Student: What surface does this nanobody cover on its target, the plasmid stabilization system protein ParE from Flavobacteriales?

The target sequence is: MEIRWSNFALQDLEQIEDYIGNRFTYKEYQKFIEILNRKIELIVDRKVIFQKLEQSSDYNKLLITEQTTLIYKLETKYLKILRLYNNYQNEDKKFVIDDL

The starting nanobody is: EVQLVESGGGVVQPGGSLRLSCAASGFPISKGMMYWYRQAAGIERELIASITSSGNTNYVDSVKGRFTISRDNSENTMYLQMNSLRAEDTGLYYCARDGILLYGGSYIRLENGLYWGQGTLVTVSS

Predicted structure:
């Protein structure tokens, strides 16, 4: 299974990295990466319920931490990582998903 | 294939300078956190410096003001400039990266924790 990251997802990760790195020790960033890796593994192994982002969406969501939700799409040959968005922001704004 | 290769270690007198390099392949060094660690004999590896994807840097107090972490994204290489070297800086220096590798939409999961180079030896002695 190959894992593909959108440009927006990479930018989201950089923002999380800067936020954690500026406010927490590097250990907190390593902990976030470990949780993210584990959740991605559960998706790849089909050990999670594939919850849709919204009623008619082609995309799925999975909670990573209290603050962060992964937006993804699982295809036959690869997993698309599309966004890592902040659960406490953007309540009044739409976010863009760039499907690979 | 993912590789981290350190170089630039050697023997130097107290007060001297060295520049270490960490050449990366298989992933872009600009994506994700990169680290420098060092290990003196009989001691666990200690983090000494880090750089984020955006270029924010952090240092432990013992090297702050003397060491500078940097990178060259076009050469896919991270550096550690070490000035005003002291005997207690002697040790094996490692570059490291978190276990997620992000390149061109690809992910290569490594072992939990950090992915390490093989290290380069720095000896500070008269």
């Amino acid at each position: 299974m190959e894992i593909r990251w959108s440009n927006f997802a990479l930018q989201d990760l950089e923002q999380i990295e800067d936020y954690i790195g500026n406010r927490f020790t590097y250990k907190e960033y390593q902990k976030f990466i470990e949780i993210l890796n584990r959740k991605i593994e559960l998706i790849v192994d089909r050990k999670v319920i594939f919850q849709k982002l919204e009623q008619s969406s082609d995309y799925n969501k999975l909670l990573i931490t209290e603050q962060t939700t992964l937006i993804y799409k699982l295809e036959t040959k690869y997993l698309k990582i599309l966004r890592l968005y902040n659960n406490y922001q953007n309540e009044d704004k739409k976010f863009v998903i760039d499907d690979l | 294939e993912v590789q981290l290769v350190e170089s630039g270690g050697g023997v130097v007198q107290p007060g001297g300078s060295l520049r270490l390099s960490c050449a990366a392949s298989g992933f872009p060094i600009s994506k994700g956190m990169m680290y420098w660690y060092r290990q003196a004999a009989g001691i666990e590896r200690e983090l000494i410096a880090s750089i984020t994807s955006s270029g924010n840097t952090n240092y432990v107090d013992s090297v702050k003001g003397r060491f500078t972490i940097s990178r060259d994204n076009s050469e896919n290489t991270m550096y550690l400039q070490m000035n005003s070297l002291r005997a207690e800086d002697t040790g094996l220096y490692y570059c490291a990266r978190d276990g997620i590798l992000l390149y061109g939409g690809s992910y290569i999961r490594l072992e939990n924790g950090l992915y390490w180079g093989q290290g380069t030896l720095v000896t500070v002695s008269s």

Tutor: A mostly helical face. Numbering each chain sequentially, the binder's CDR1 and CDR2 loops meet the target's acidic E14, E17 and D18. Binder M33, Y35 and L47 cover target Y26 and Y29, while CDR3 reaches the target's hydrophobic I3, L10, I33 and L36. All structures and binding effects here are computed, not measured, and may be mistaken. We compare each design with the reference, the best so far.

Student: True or false: Y107F makes the nanobody a weaker binder.

Tutor: False; predicted binding barely shifts, so the reference stays. In CDR3, Y107 rests on target I3. Without its hydroxyl, the ring also reaches target N37, I40 and E41, but binder K31 loses its salt bridge to target E14. These changes may offset each other.

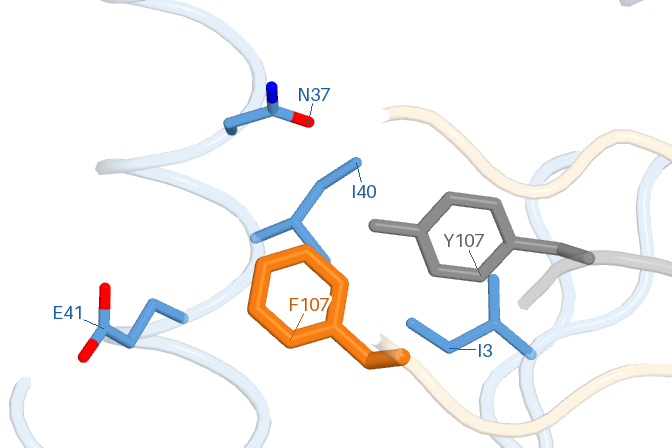
Y107F beside target I3, N37, I40 and E41, with the old side chain gray, the new one orange and target residues blue. These views use one predicted model apiece and draw its polar contacts as dashes; some don't hold up in repeat predictions, and the text doesn't count them.

Student: Sort M33W with L114T into one of three bins: stronger binder, weaker binder or no change.

Tutor: Weaker binder, as predicted. M33 in CDR1 lies against target E17 and Y29, with a backbone hydrogen bond to E17, and L114 in CDR3 grazes target Q30. The mutant has no reliable pose, so its contacts are unknown. Tryptophan may be too bulky for a flexible methionine's place, but either mutation could be responsible.

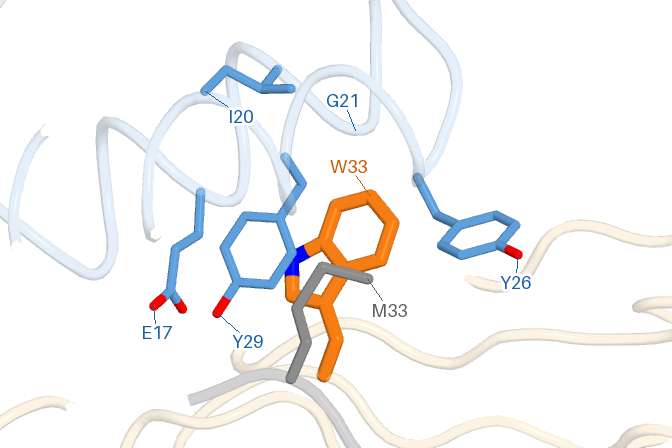
M33W among target E17, I20, G21, Y26 and Y29.

Student: Any binding benefit from M33Y with G105L?

Tutor: None; the pair is a predicted liability. Another ring replaces the methionine, while leucine replaces a CDR3 glycine that just brushes target I3. The binder cannot be placed with confidence. Crowding at position 33 is again plausible, though not isolated.

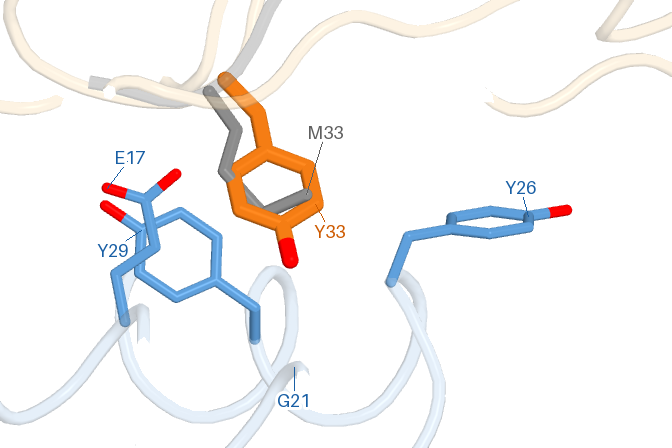
M33Y with target E17, G21, Y26 and Y29.

Student: Is complex formation favoured or disfavoured by Y35E with T52Y?

Tutor: Disfavoured in the prediction, with no dependable pose. Y35 in CDR1 leans on target Y26, while T52 in CDR2 touches target E17 and hydrogen-bonds to D18. Glutamate probably gives up aromatic packing, and tyrosine may overfill the threonine's space.

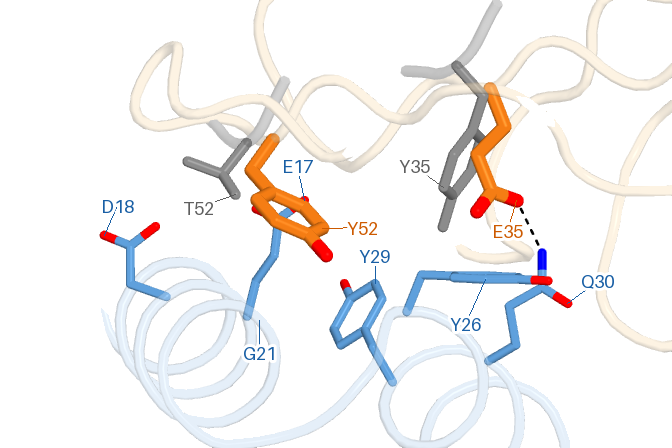
T52Y and Y35E with target E17, D18, Y26 and Q30.

Student: Does Y35T with S53D strengthen or weaken the complex?

Tutor: It weakens the modelled complex and leaves its geometry uncertain. Binder position 35 again loses its ring. S53 in CDR2 sits against target E14 and hydrogen-bonds to E17 through both backbone and side chain, so aspartate there would likely be repelled.

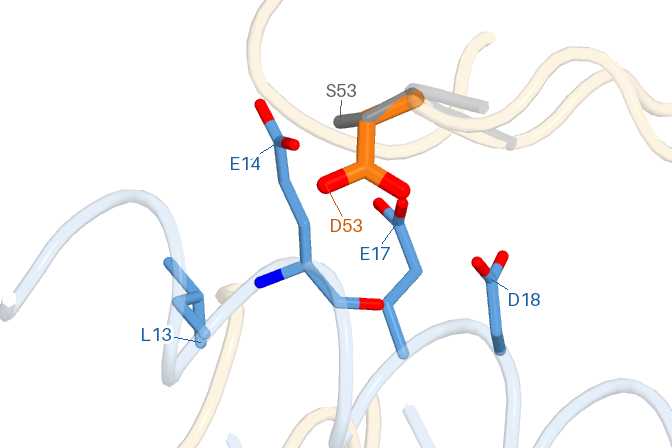
S53D, overlaid on the reference pose, near target L13, E14, E17 and D18.

Student: True or false: G105M weakens binding.

Tutor: False; computed binding is about the same, and we keep the reference. The glycine's light touch on target I3 disappears, and methionine finds no lasting partner. Binder D98, G99 and L101 gain contacts with target Y29, N37 and I3 respectively, while binder K31 and L102 let go of target E14 and L10. It looks like an even trade.

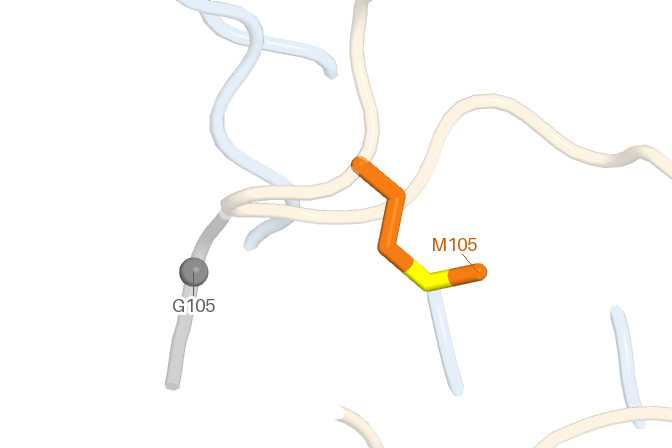
G105M, with no target residue close enough to be drawn.

Student: Which bin takes T52D with G105L: stronger, weaker or unchanged?

Tutor: Weaker, by prediction, and without a settled pose. Aspartate puts negative charge where threonine meets target E17 and D18. Since binder position 105 tolerates methionine, that charge is the likelier culprit, although branched leucine may behave differently.

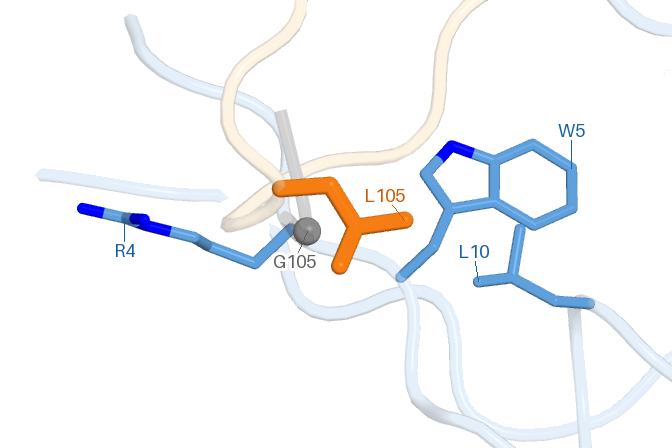
G105L, overlaid on the reference pose, near target R4, W5 and L10.

Student: Does binding gain anything from G32K with G99K?

Tutor: No, it is expected to suffer. G32 in CDR1 skims target E17 and Y29, and G99 in CDR3 skims target N37. Lysine might seem suited to an acidic neighbour, yet no trustworthy pose emerges. One or both sites may need glycine's small size or backbone freedom.

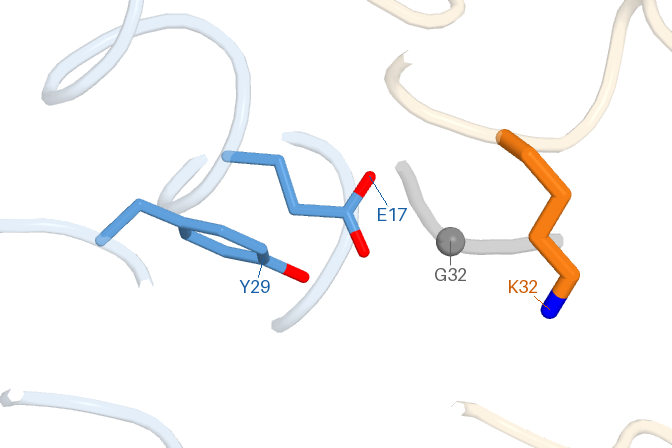
G32K beside target E17 and Y29.

Student: Does S53A favour or disfavour complex formation?

Tutor: It is predicted to disfavour it. Alanine removes only the hydroxyl that bonds to target E17, and that is enough to make the pose unreliable. With no accompanying mutation, this suggests that the hydrogen bond itself matters.

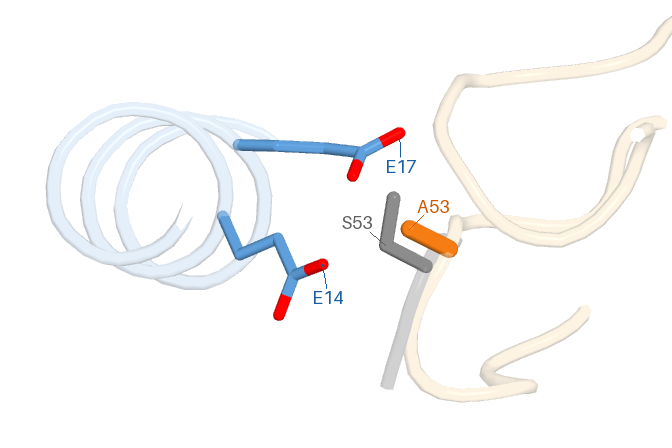
S53A beside target E14 and E17.

Student: Is the complex strengthened or weakened by K31L with M33Y?

Tutor: Weakened in the model, with no clear placement. Leucine in CDR1 cannot form K31's salt bridge to target E14. However, Y107F and G105M lose that bridge without net harm, so suspicion falls more on tyrosine crowding target E17 and Y29.

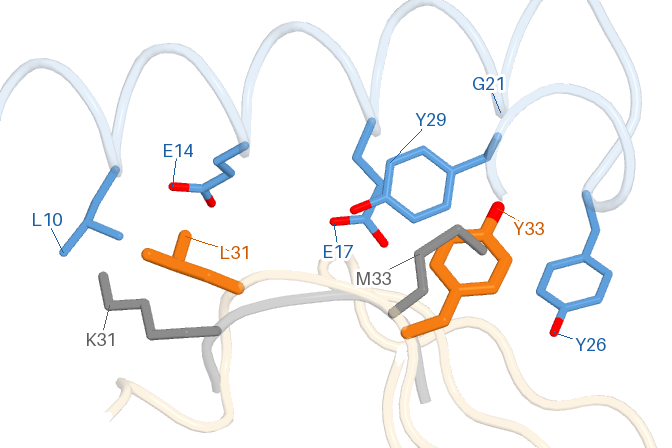
M33Y and K31L with target L10, E14, E17, Y26 and Y29.

Student: True or false: S50T with N112P makes a weaker binder.

Tutor: False; predicted binding is far stronger, and this becomes the reference. Neither original residue holds a steady target contact. Now T50 in CDR2 nestles against target Y26 and hydrogen-bonds to it, while P112 in CDR3 only grazes target E34. Binder N56 gains a hydrogen bond to target D18, and binder N58 settles on target G21 and F24, though K31's salt bridge goes. Threonine's methyl may improve the fit and proline may stiffen the loop, but their shares cannot be separated.

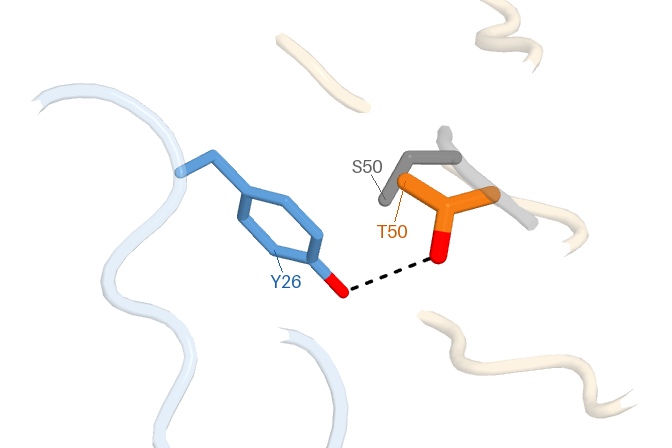
S50T beside target Y26.

Student: How would you sort L114K: stronger, weaker or no change?

Tutor: Much weaker, the prediction says. In the new reference, binder L114 rests against target Q30; with lysine, no convincing pose remains. A charged side chain may spoil that packing or unsettle CDR3 itself.

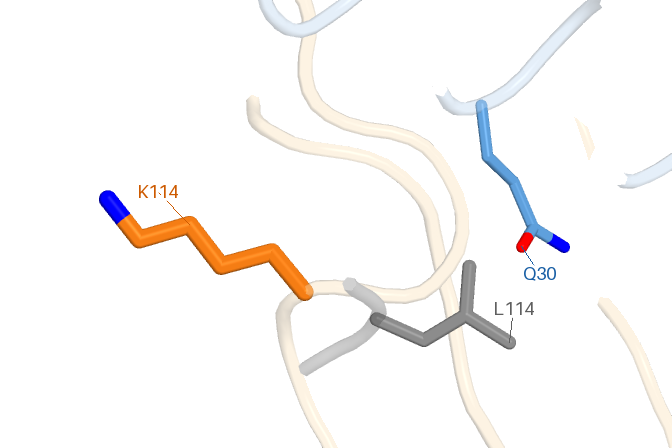
L114K, overlaid on the reference pose, beside target Q30.

Student: Any benefit from S53E with L102D?

Tutor: None; it is a large predicted liability, with the pose unresolved. Glutamate replaces the serine bonded to target E17, and aspartate replaces a CDR3 leucine now lying on target W5. Charge repulsion and lost hydrophobic packing could both contribute.

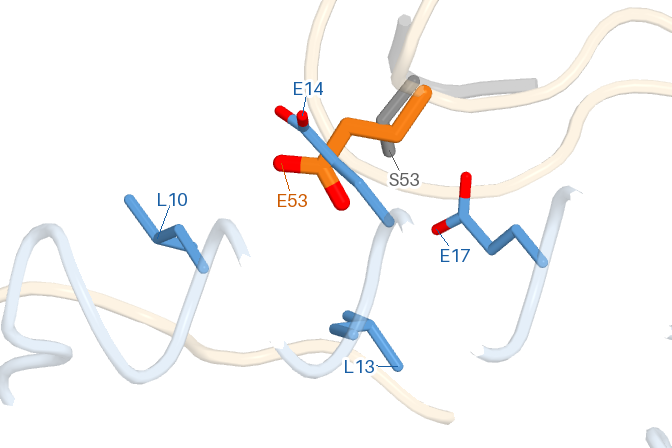
S53E, overlaid on the reference pose, near target L10, L13, E14 and E17.

Student: Is complex formation favoured or disfavoured by T52S?

Tutor: Favoured in the prediction, so S52 joins the reference. Serine still touches target E17 but loses threonine's hydrogen bond to D18. Elsewhere, binder Y107 gains packing on target M1 and V44, and binder R109 on target E41. The local contacts do not explain the gain; perhaps dropping a methyl lets the binder seat better.

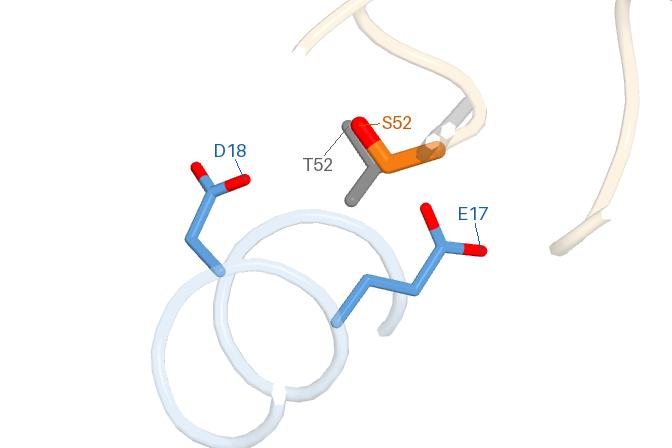
T52S beside target E17 and D18.

Student: Does Y35E with R109L strengthen or weaken the complex?

Tutor: It greatly weakens the computed complex. Binder Y35 now lies against target Y26 and Q30, and R109 in CDR3 forms salt bridges with target E41 and D45. The mutant has neither that ring nor that positive charge, and no reliable pose. Either loss could matter.

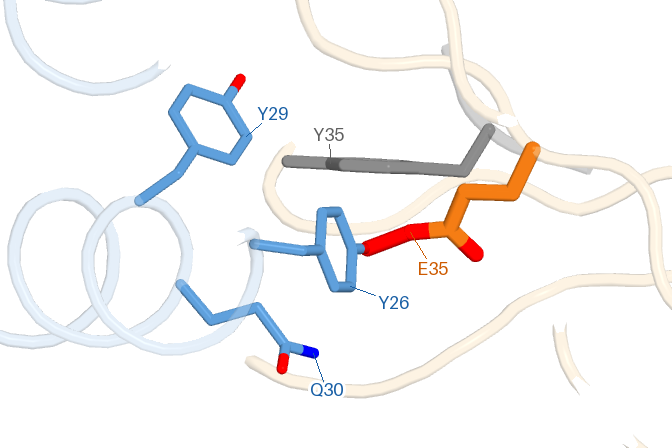
Y35E with target Y26, Y29 and Q30.

Student: True or false: G104N with I108K weakens binding.

Tutor: False; it is predicted to bind more strongly and becomes the reference. Both mutations lie in CDR3. G104 only brushes target E2 and I3, whereas N104 packs against target R4 and hydrogen-bonds to the backbone of W5. Binder position 108 has no steady target contact before or after, and binder I100 loses touch with target L36. Asparagine's grip on the strand is the visible explanation, but lysine could help indirectly.

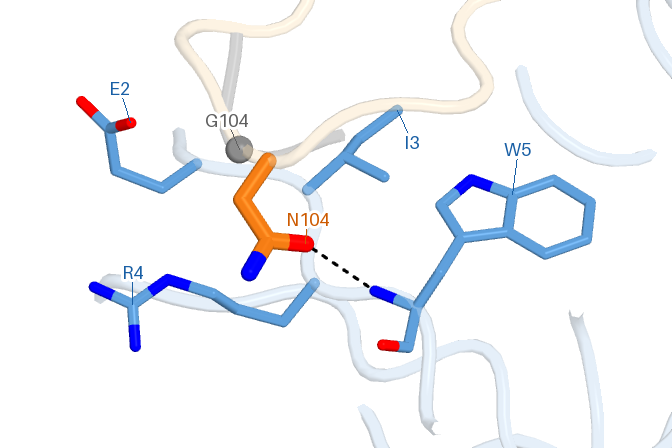
G104N with target E2, I3, R4 and W5.

Student: Which design is best overall?

Tutor: That one, carrying S50T, T52S, G104N, I108K and N112P. Its predicted binding is far better than the start's, and its interface is confidently modelled.

Its sequence is: EVQLVESGGGVVQPGGSLRLSCAASGFPISKGMMYWYRQAAGIERELIATISSSGNTNYVDSVKGRFTISRDNSENTMYLQMNSLRAEDTGLYYCARDGILLYNGSYKRLEPGLYWGQGTLVTVSS

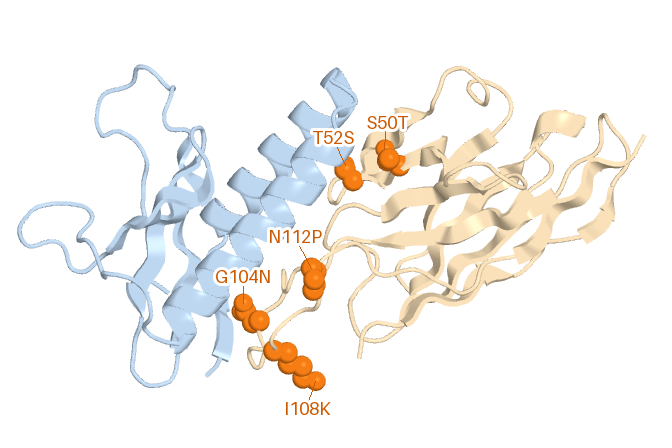
The final complex, with the target pale blue, the binder pale orange and side chains that differ from the start as orange spheres.

Student: So what does this target want from a binder?

Tutor: Against target E14, E17 and D18, the predictions favour small, neutral, polar residues: binder S52, S53, S54 and N56, with direct evidence for serine at 52 and 53. Around target Y26, Y29 and Q30, they favour close packing from binder M33, Y35, L47, T50 and L114. In CDR3, the favoured design sets I100, L102 and Y107 on hydrophobic patches, hydrogen-bonds N104 to the target's strand, and pairs R109 with target E41 and D45. It also carries P112 and K108, whose roles are unclear.

The predictions argue against removing the hydroxyl at binder 53 or putting lysine at 114. More tentatively, because these mutations come in pairs, they disfavour acids at binder 52, 53 or 102, aromatic rings at 33, lysines at 32 or 99, and giving up Y35 or R109.